The target was a DUF3872 domain-containing protein from Rikenellaceae, possibly just one domain of it. The site was a patch of β-strands and adjoining loops, and the binder was a nanobody.

Target sequence: MCAGLLAAACSDGIEVRQEYSFKISTWPLPAEVAPGEEVEIRFTLEREGDYAGAEYGFSWVQTDGKGTLRDSRGMYYTDREEYELRVVPDLDVSDPLAWRFTLWYRPTGSDDPSLRFIVTDNFGQQQEAECSFRLVESDDTV

Starting nanobody: EVQLVESGGGVVQPGGSLRLSCVASRITSRKTMMAWYRQTPGNQRDWLATITSSGRIFYADSVKGRFTVSRDNAKNTVYLQMNSLRPEDTALYYCRDVLFDYWGQGTLVTVSS

Folding the sequences together gives this model.
Amino acid sequence: MCAGLLAAACSDGIEVRQEYSFKISTWPLPAEVAPGEEVEIRFTLEREGDYAGAEYGFSWVQTDGKGTLRDSRGMYYTDREEYELRVVPDLDVSDPLAWRFTLWYRPTGSDDPSLRFIVTDNFGQQQEAECSFRLVESDDTV
Amino acid sequence: EVQLVESGGGVVQPGGSLRLSCVASRITSRKTMMAWYRQTPGNQRDWLATITSSGRIFYADSVKGRFTVSRDNAKNTVYLQMNSLRPEDTALYYCRDVLFDYWGQGTLVTVSS
């Protein structure tokens, strides 16, 4: 783990991988959702430091099920495509160590969805959060 | 299932230039963050530069001003233009799709008089 040393030949000290550590998580989510019903997913990107040079990409992967993911202005995010996190209109950076944003997922198929949310940075790090939902019809619950 | 192939490496004198190419083996409409790294024997890979999905570019300070990244989406190719090369730039150079963690096999650059 020499990334923690920050020194490449030291003539320069620009090996900054350790200074850009981060984690991505979702806020608590329901375990069950009705087919076709939107789920609000709130994210927190926890940063170990406020590094002005760090930029983040966001993508999502539907490992099971089908659905759509949109932001607060109605822009849809294609699965497996990467977007700069800064394009998310409600990205809240007021806490420099805990950035927050919200996306809305709507299941459109019949299989229970499983999702991975992936954040990358311009230094090649990546972190992810996962969630799953059980699709429950009203008739199935009665 | 995407393979990346680097090319353009070779032997060059100090002060010279080389242009590396990184070609994805499968055509895709999606754009991901692509990065260049280099590695010398016995060391971990050093990050050099990144081009984001929107085309913003970031450089390590050790190469800033000497190296330039560009992307041609129609050809699924990312380039690394290396100018003012120095002996310490001698390394195996890799490109990487950061989102999917795909790596090429590398292309060797040797800077020697």

Residues are numbered sequentially along each chain, not by an antibody scheme. All structures and outcomes here reflect a computer prediction of the interface, and none was measured at the bench.

At the start, the nanobody's CDR1 laid R30 against target R80 and E81, and M33 against target D121 and N122. CDR2 reached target E55, E82, E84 and N122, while framework W47 rested on target F123. CDR3 met the target's strands at S59, I118, T120, G124 and Q126. Each mutant was made from the working design, meaning the best one so far, and compared with it.

The first swap, R96Q in CDR3, was predicted to bind worse. The arginine had rested against target G124 and hydrogen-bonded to its backbone, and with glutamine the nanobody could not be placed reliably. Glutamine can donate hydrogen bonds too, but it is shorter and uncharged, so reach or charge may have been missing. R96 stayed.

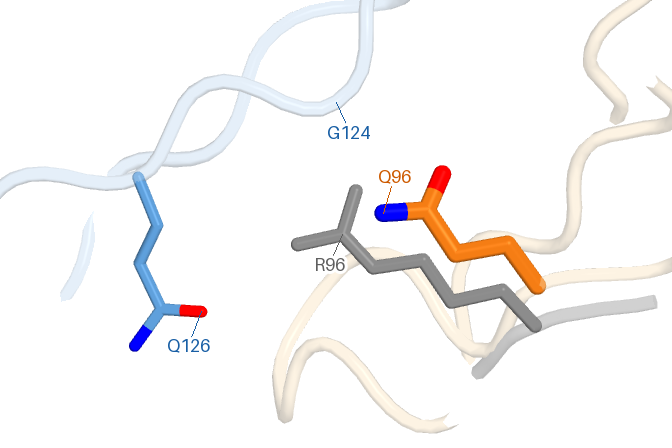
R96Q near target G124 and Q126, with the old side chain in gray, the new one in orange and target residues in blue. Here and below, any dashes link polar atoms that lie close in one sampled model; the text goes by what most predictions agree on, which may be fewer bonds.

T32Y and M33R, made together in CDR1, gave a poorer predicted binder. T32 had only grazed target E82, while M33 had bonded to that residue through its own backbone and leaned on target D121 and N122. The mutant had no dependable pose to inspect, and the loss could not be assigned to either swap alone. The pair was dropped.

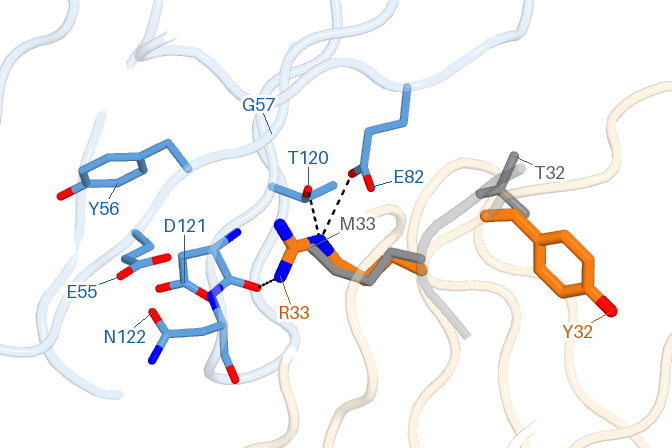
T32Y and M33R with target E55, Y56, E82, T120, D121 and N122.

With V98I in CDR3, computed binding went up. Isoleucine sat on target T120 and G124 as valine had, and its extra carbon may have filled that spot more snugly while preserving the β-branched shape. The contacts alone did not explain the gain, since this position's backbone hydrogen bond to target Q126 disappeared and binder F100 came off target R80. This mutant became the working design.

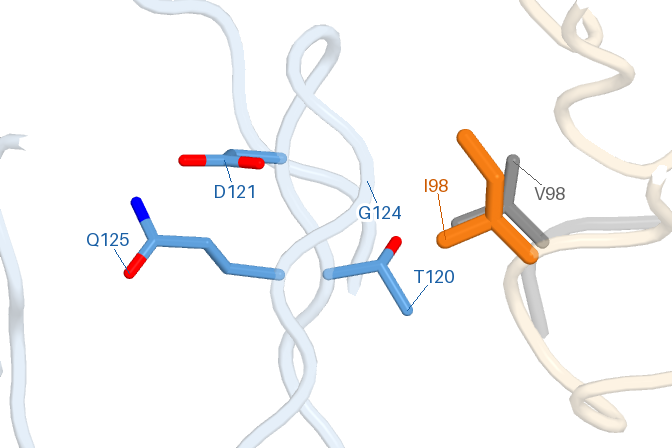
V98I beside target T120, D121, G124 and Q125.

T50H in CDR2 was predicted to be severely damaging. Threonine had nestled against target N122 and hydrogen-bonded to its backbone, whereas the histidine mutant gave no convincing complex. An imidazole ring was probably too bulky to stand in for a small hydroxyl so close to the target's loop. T50 was retained.

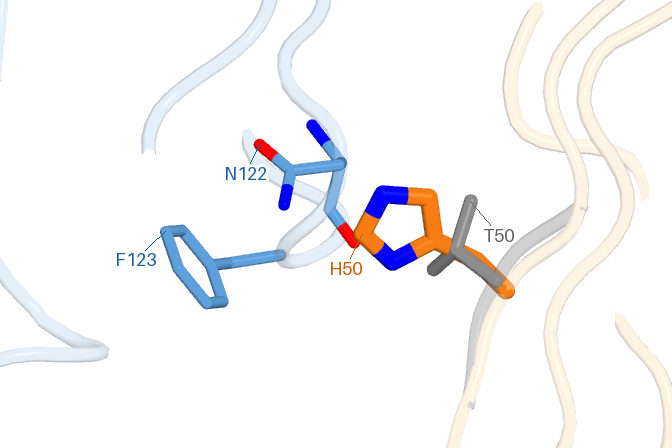
T50H overlaid on the earlier design's pose, with target N122 and F123.

Further along CDR2, F58H left computed binding about the same. Like phenylalanine, histidine lay against target E55 and N122. It added a hydrogen bond to N122, and binder W47 picked up a contact with target R17. A new hydrogen bond often just repays the cost of taking polar groups out of water, which may have happened here. The working design kept F58.

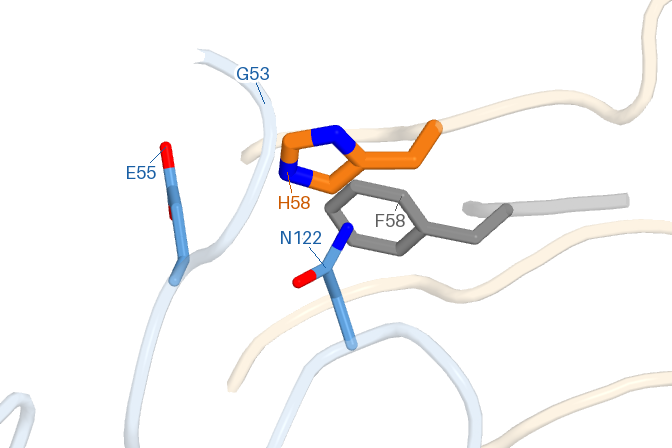
F58H next to target G53, E55 and N122.

At the same position, F58Y made a far poorer predicted binder. Where phenylalanine had covered target E55 and N122, tyrosine yielded no trustworthy arrangement. Since histidine had been tolerated, polarity alone was an unlikely cause, and there may have been no room for a hydroxyl at the ring's tip. The swap was discarded.

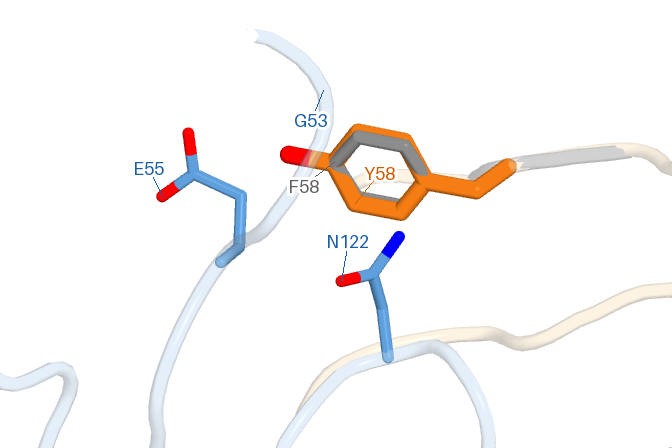
F58Y superimposed on the earlier design's pose, near target G53, E55 and N122.

S53T, also in CDR2, was computed to be favorable. In the working design, the serine only brushed target E82 and E84. Threonine settled against E82, and binder M33 gained a contact with target T120. The added methyl group plausibly closed a small gap without sacrificing the hydroxyl. S53T was carried forward alongside V98I.

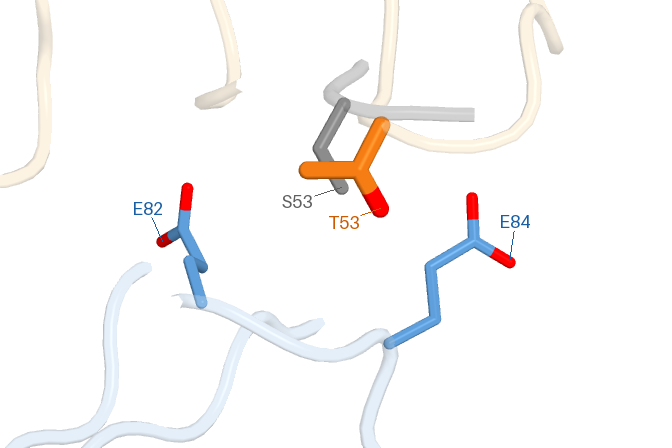
S53T with target E82 and E84.

F58H was then tried on this updated background and was predicted to be tolerated, with no real change. Histidine kept phenylalanine's packing against target E55 and N122 and now hydrogen-bonded to both, but binder framework Y37 lost its bond to the backbone of target F123. Gains and losses seemed to cancel, and F58 again stayed.

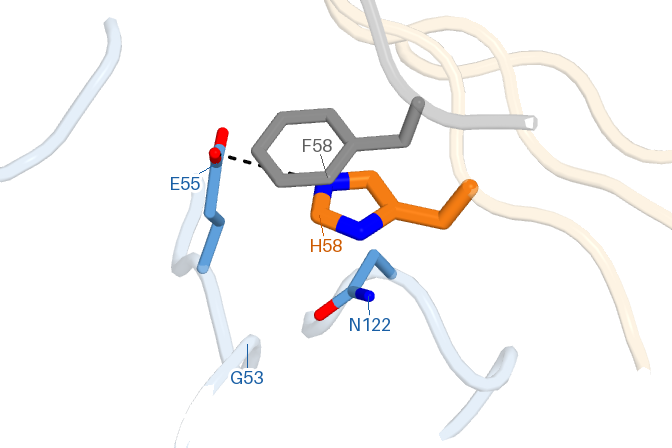
F58H alongside target G53, E55 and N122.

Computed binding went down sharply with L99F in CDR3. Leucine had fitted against target S59, E82 and I118, with its backbone hydrogen-bonded to target Q126. The mutant could not be docked with any certainty, perhaps because a broad, rigid ring did not fit the space that suited leucine. It was not kept.

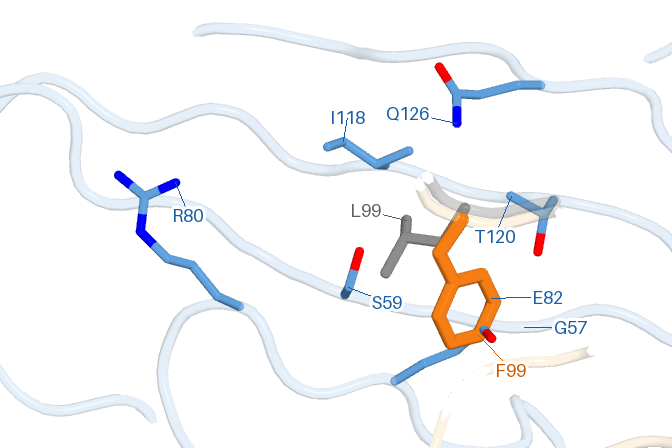
L99F laid onto the earlier design's pose, among target S59, R80, E82, I118 and Q126.

L99K was predicted to bind much worse as well. No reliable interface replaced leucine's contacts, even though target E82 offered a possible charge partner. Lysine would likely have put a charge against nonpolar target I118 or near target R80. Together, the two swaps suggested that both leucine's shape and its hydrophobicity mattered, and L99 remained.

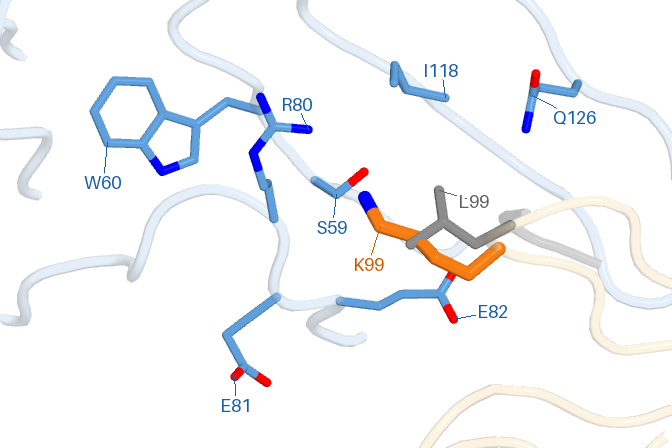
L99K on the earlier design's pose, with target S59, R80, E82, I118 and Q126.

R96V, back at the start of CDR3, was computed to be strongly unfavorable. A valine side chain cannot make arginine's hydrogen bond to the backbone of target G124, and the mutant's placement was uncertain. As with glutamine, the result pointed to a need for arginine's long reach or charged tip. The working design was unchanged.

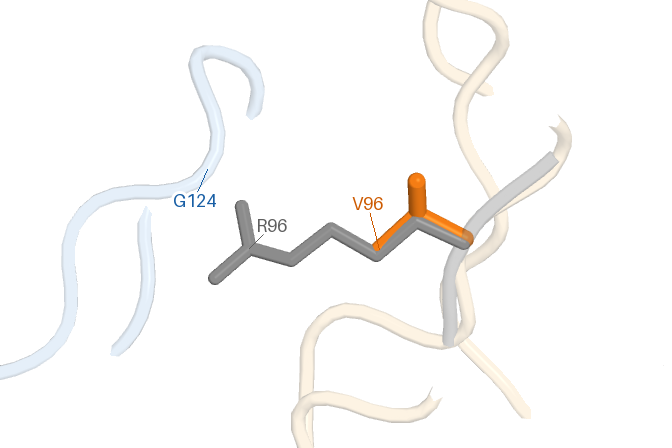
R96V overlaid on the earlier design's pose, beside target G124.

The CDR1 pair S29V and M33R gave a better predicted binder. Position 29 had no consistent contact with the target before or after. M33 had lain against target T120, D121 and N122, with a backbone bond to E82. R33 instead formed salt bridges with target E82 and E84, pressed against Y56 and E82, and hydrogen-bonded to the target backbone at E55, Y56 and D121. Binder K31 gained packing and a salt bridge with target E81, plus a backbone-to-backbone bond with target E82. In exchange, binder R30 left target E81, binder Y37 lost its bond to target F123, and binder R96 stopped packing against target G124 while keeping its hydrogen bond.

Carboxylates and backbone carbonyls are natural partners for arginine, so M33R was the likelier contributor, though it was never tested alone. Its earlier showing with T32Y may have reflected the neighboring tyrosine. Both S29V and M33R entered the working design.

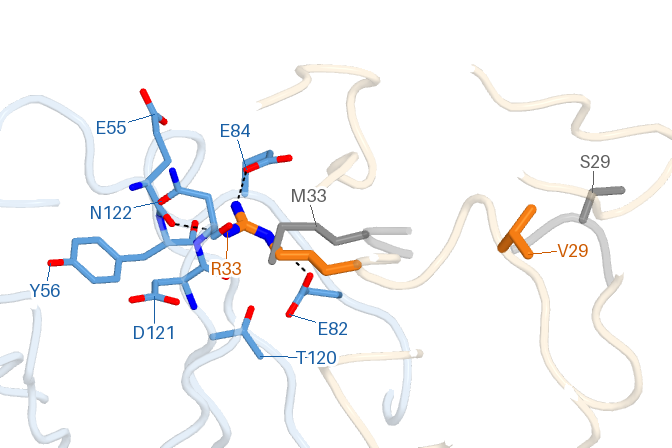
S29V and M33R with target E55, Y56, E82, E84, T120 and D121.

F100D in CDR3 was predicted to be highly damaging. The phenyl ring had been resting on target V61 and R80, and no credible pose emerged with aspartate. A carboxylate near R80 might look attractive, but it apparently could not replace a broad nonpolar surface. F100 was kept.

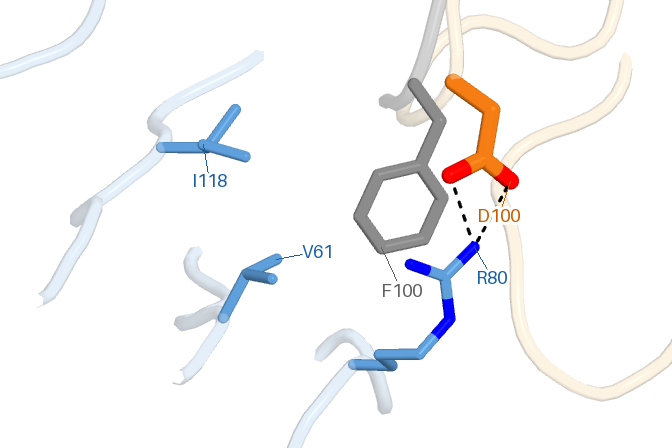
F100D near target V61, R80 and I118.

The CDR3 mutant R96K was predicted to bind far worse. Arginine's remaining contact had been its hydrogen bond to the backbone of target G124, and lysine left the complex poorly defined. Positive charge was evidently not enough. With glutamine and valine also unfavorable, the reach and flat hydrogen-bonding geometry of the guanidinium group seemed the best explanation. R96 stayed in place.

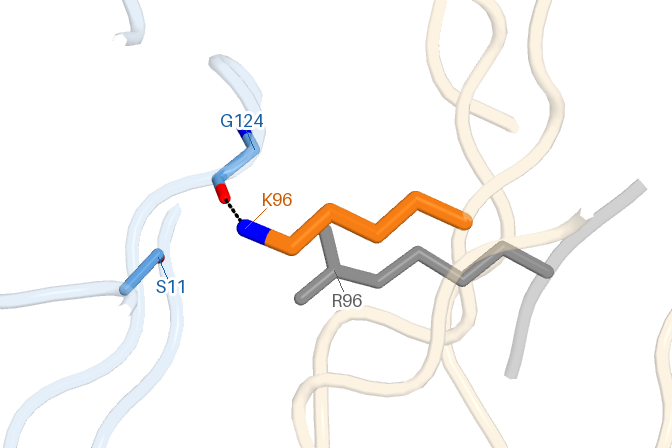
R96K with target S11 and G124.

T52I in CDR2 was predicted to be advantageous. Threonine's hydrogen bond to target E84 gave way to isoleucine packing against the same residue, and binder S54 lost its hydrogen bonds and packing there too. Meanwhile, binder R33 gained hydrogen bonds to the backbone and side chain of target T120. With E84 already paired to R33, nonpolar bulk may have been worth more than another hydroxyl, and may have helped seat the arginine. The swap was adopted.

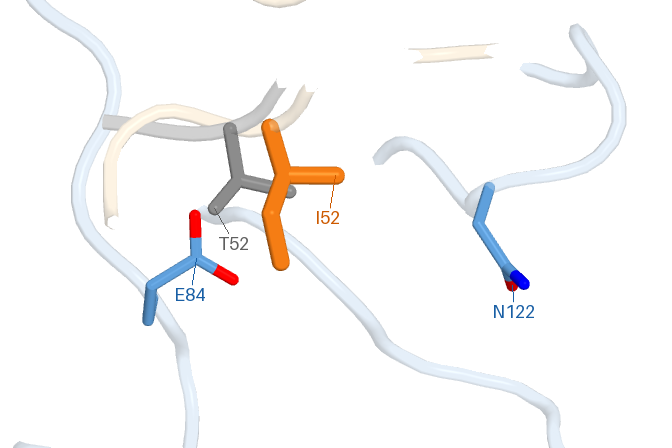
T52I beside target E84 and N122.

The best design overall carried S29V, M33R, T52I, S53T and V98I. It was a far better predicted binder than the starting nanobody, and its interface was modelled with confidence.

Final nanobody: EVQLVESGGGVVQPGGSLRLSCVASRITVRKTRMAWYRQTPGNQRDWLATIITSGRIFYADSVKGRFTVSRDNAKNTVYLQMNSLRPEDTALYYCRDILFDYWGQGTLVTVSS

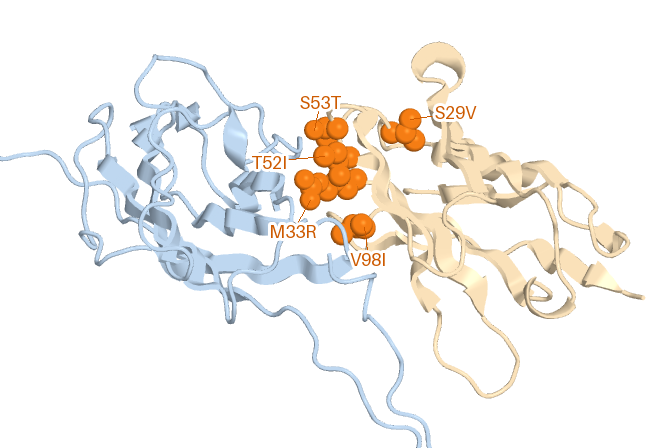
The whole final complex, with the target in pale blue, the binder in pale orange and side chains that differ from the start as orange spheres.

Against this target, the predictions favored positive CDR1 side chains facing the acidic stretch: binder K31 at target E81, and binder R33 among target E82, E84 and the nearby backbone. Beside them, they preferred β-branched packing from binder I52 and T53. The target's N122–F123 loop was held by binder W47, a small hydroxyl-bearing residue at 50 and a ring at 58, either phenylalanine or histidine, while binder R56 paired with target E55. In CDR3, they favored arginine specifically at 96, bonded to the backbone of target G124, followed by hydrophobic I98, L99 and F100 across the strands.

They disfavored histidine at binder position 50, tyrosine at 58, an aromatic ring or lysine at 99, aspartate at 100 and every replacement tried at 96. Tyrosine at 32 was suspect too, though it was only seen as part of a pair.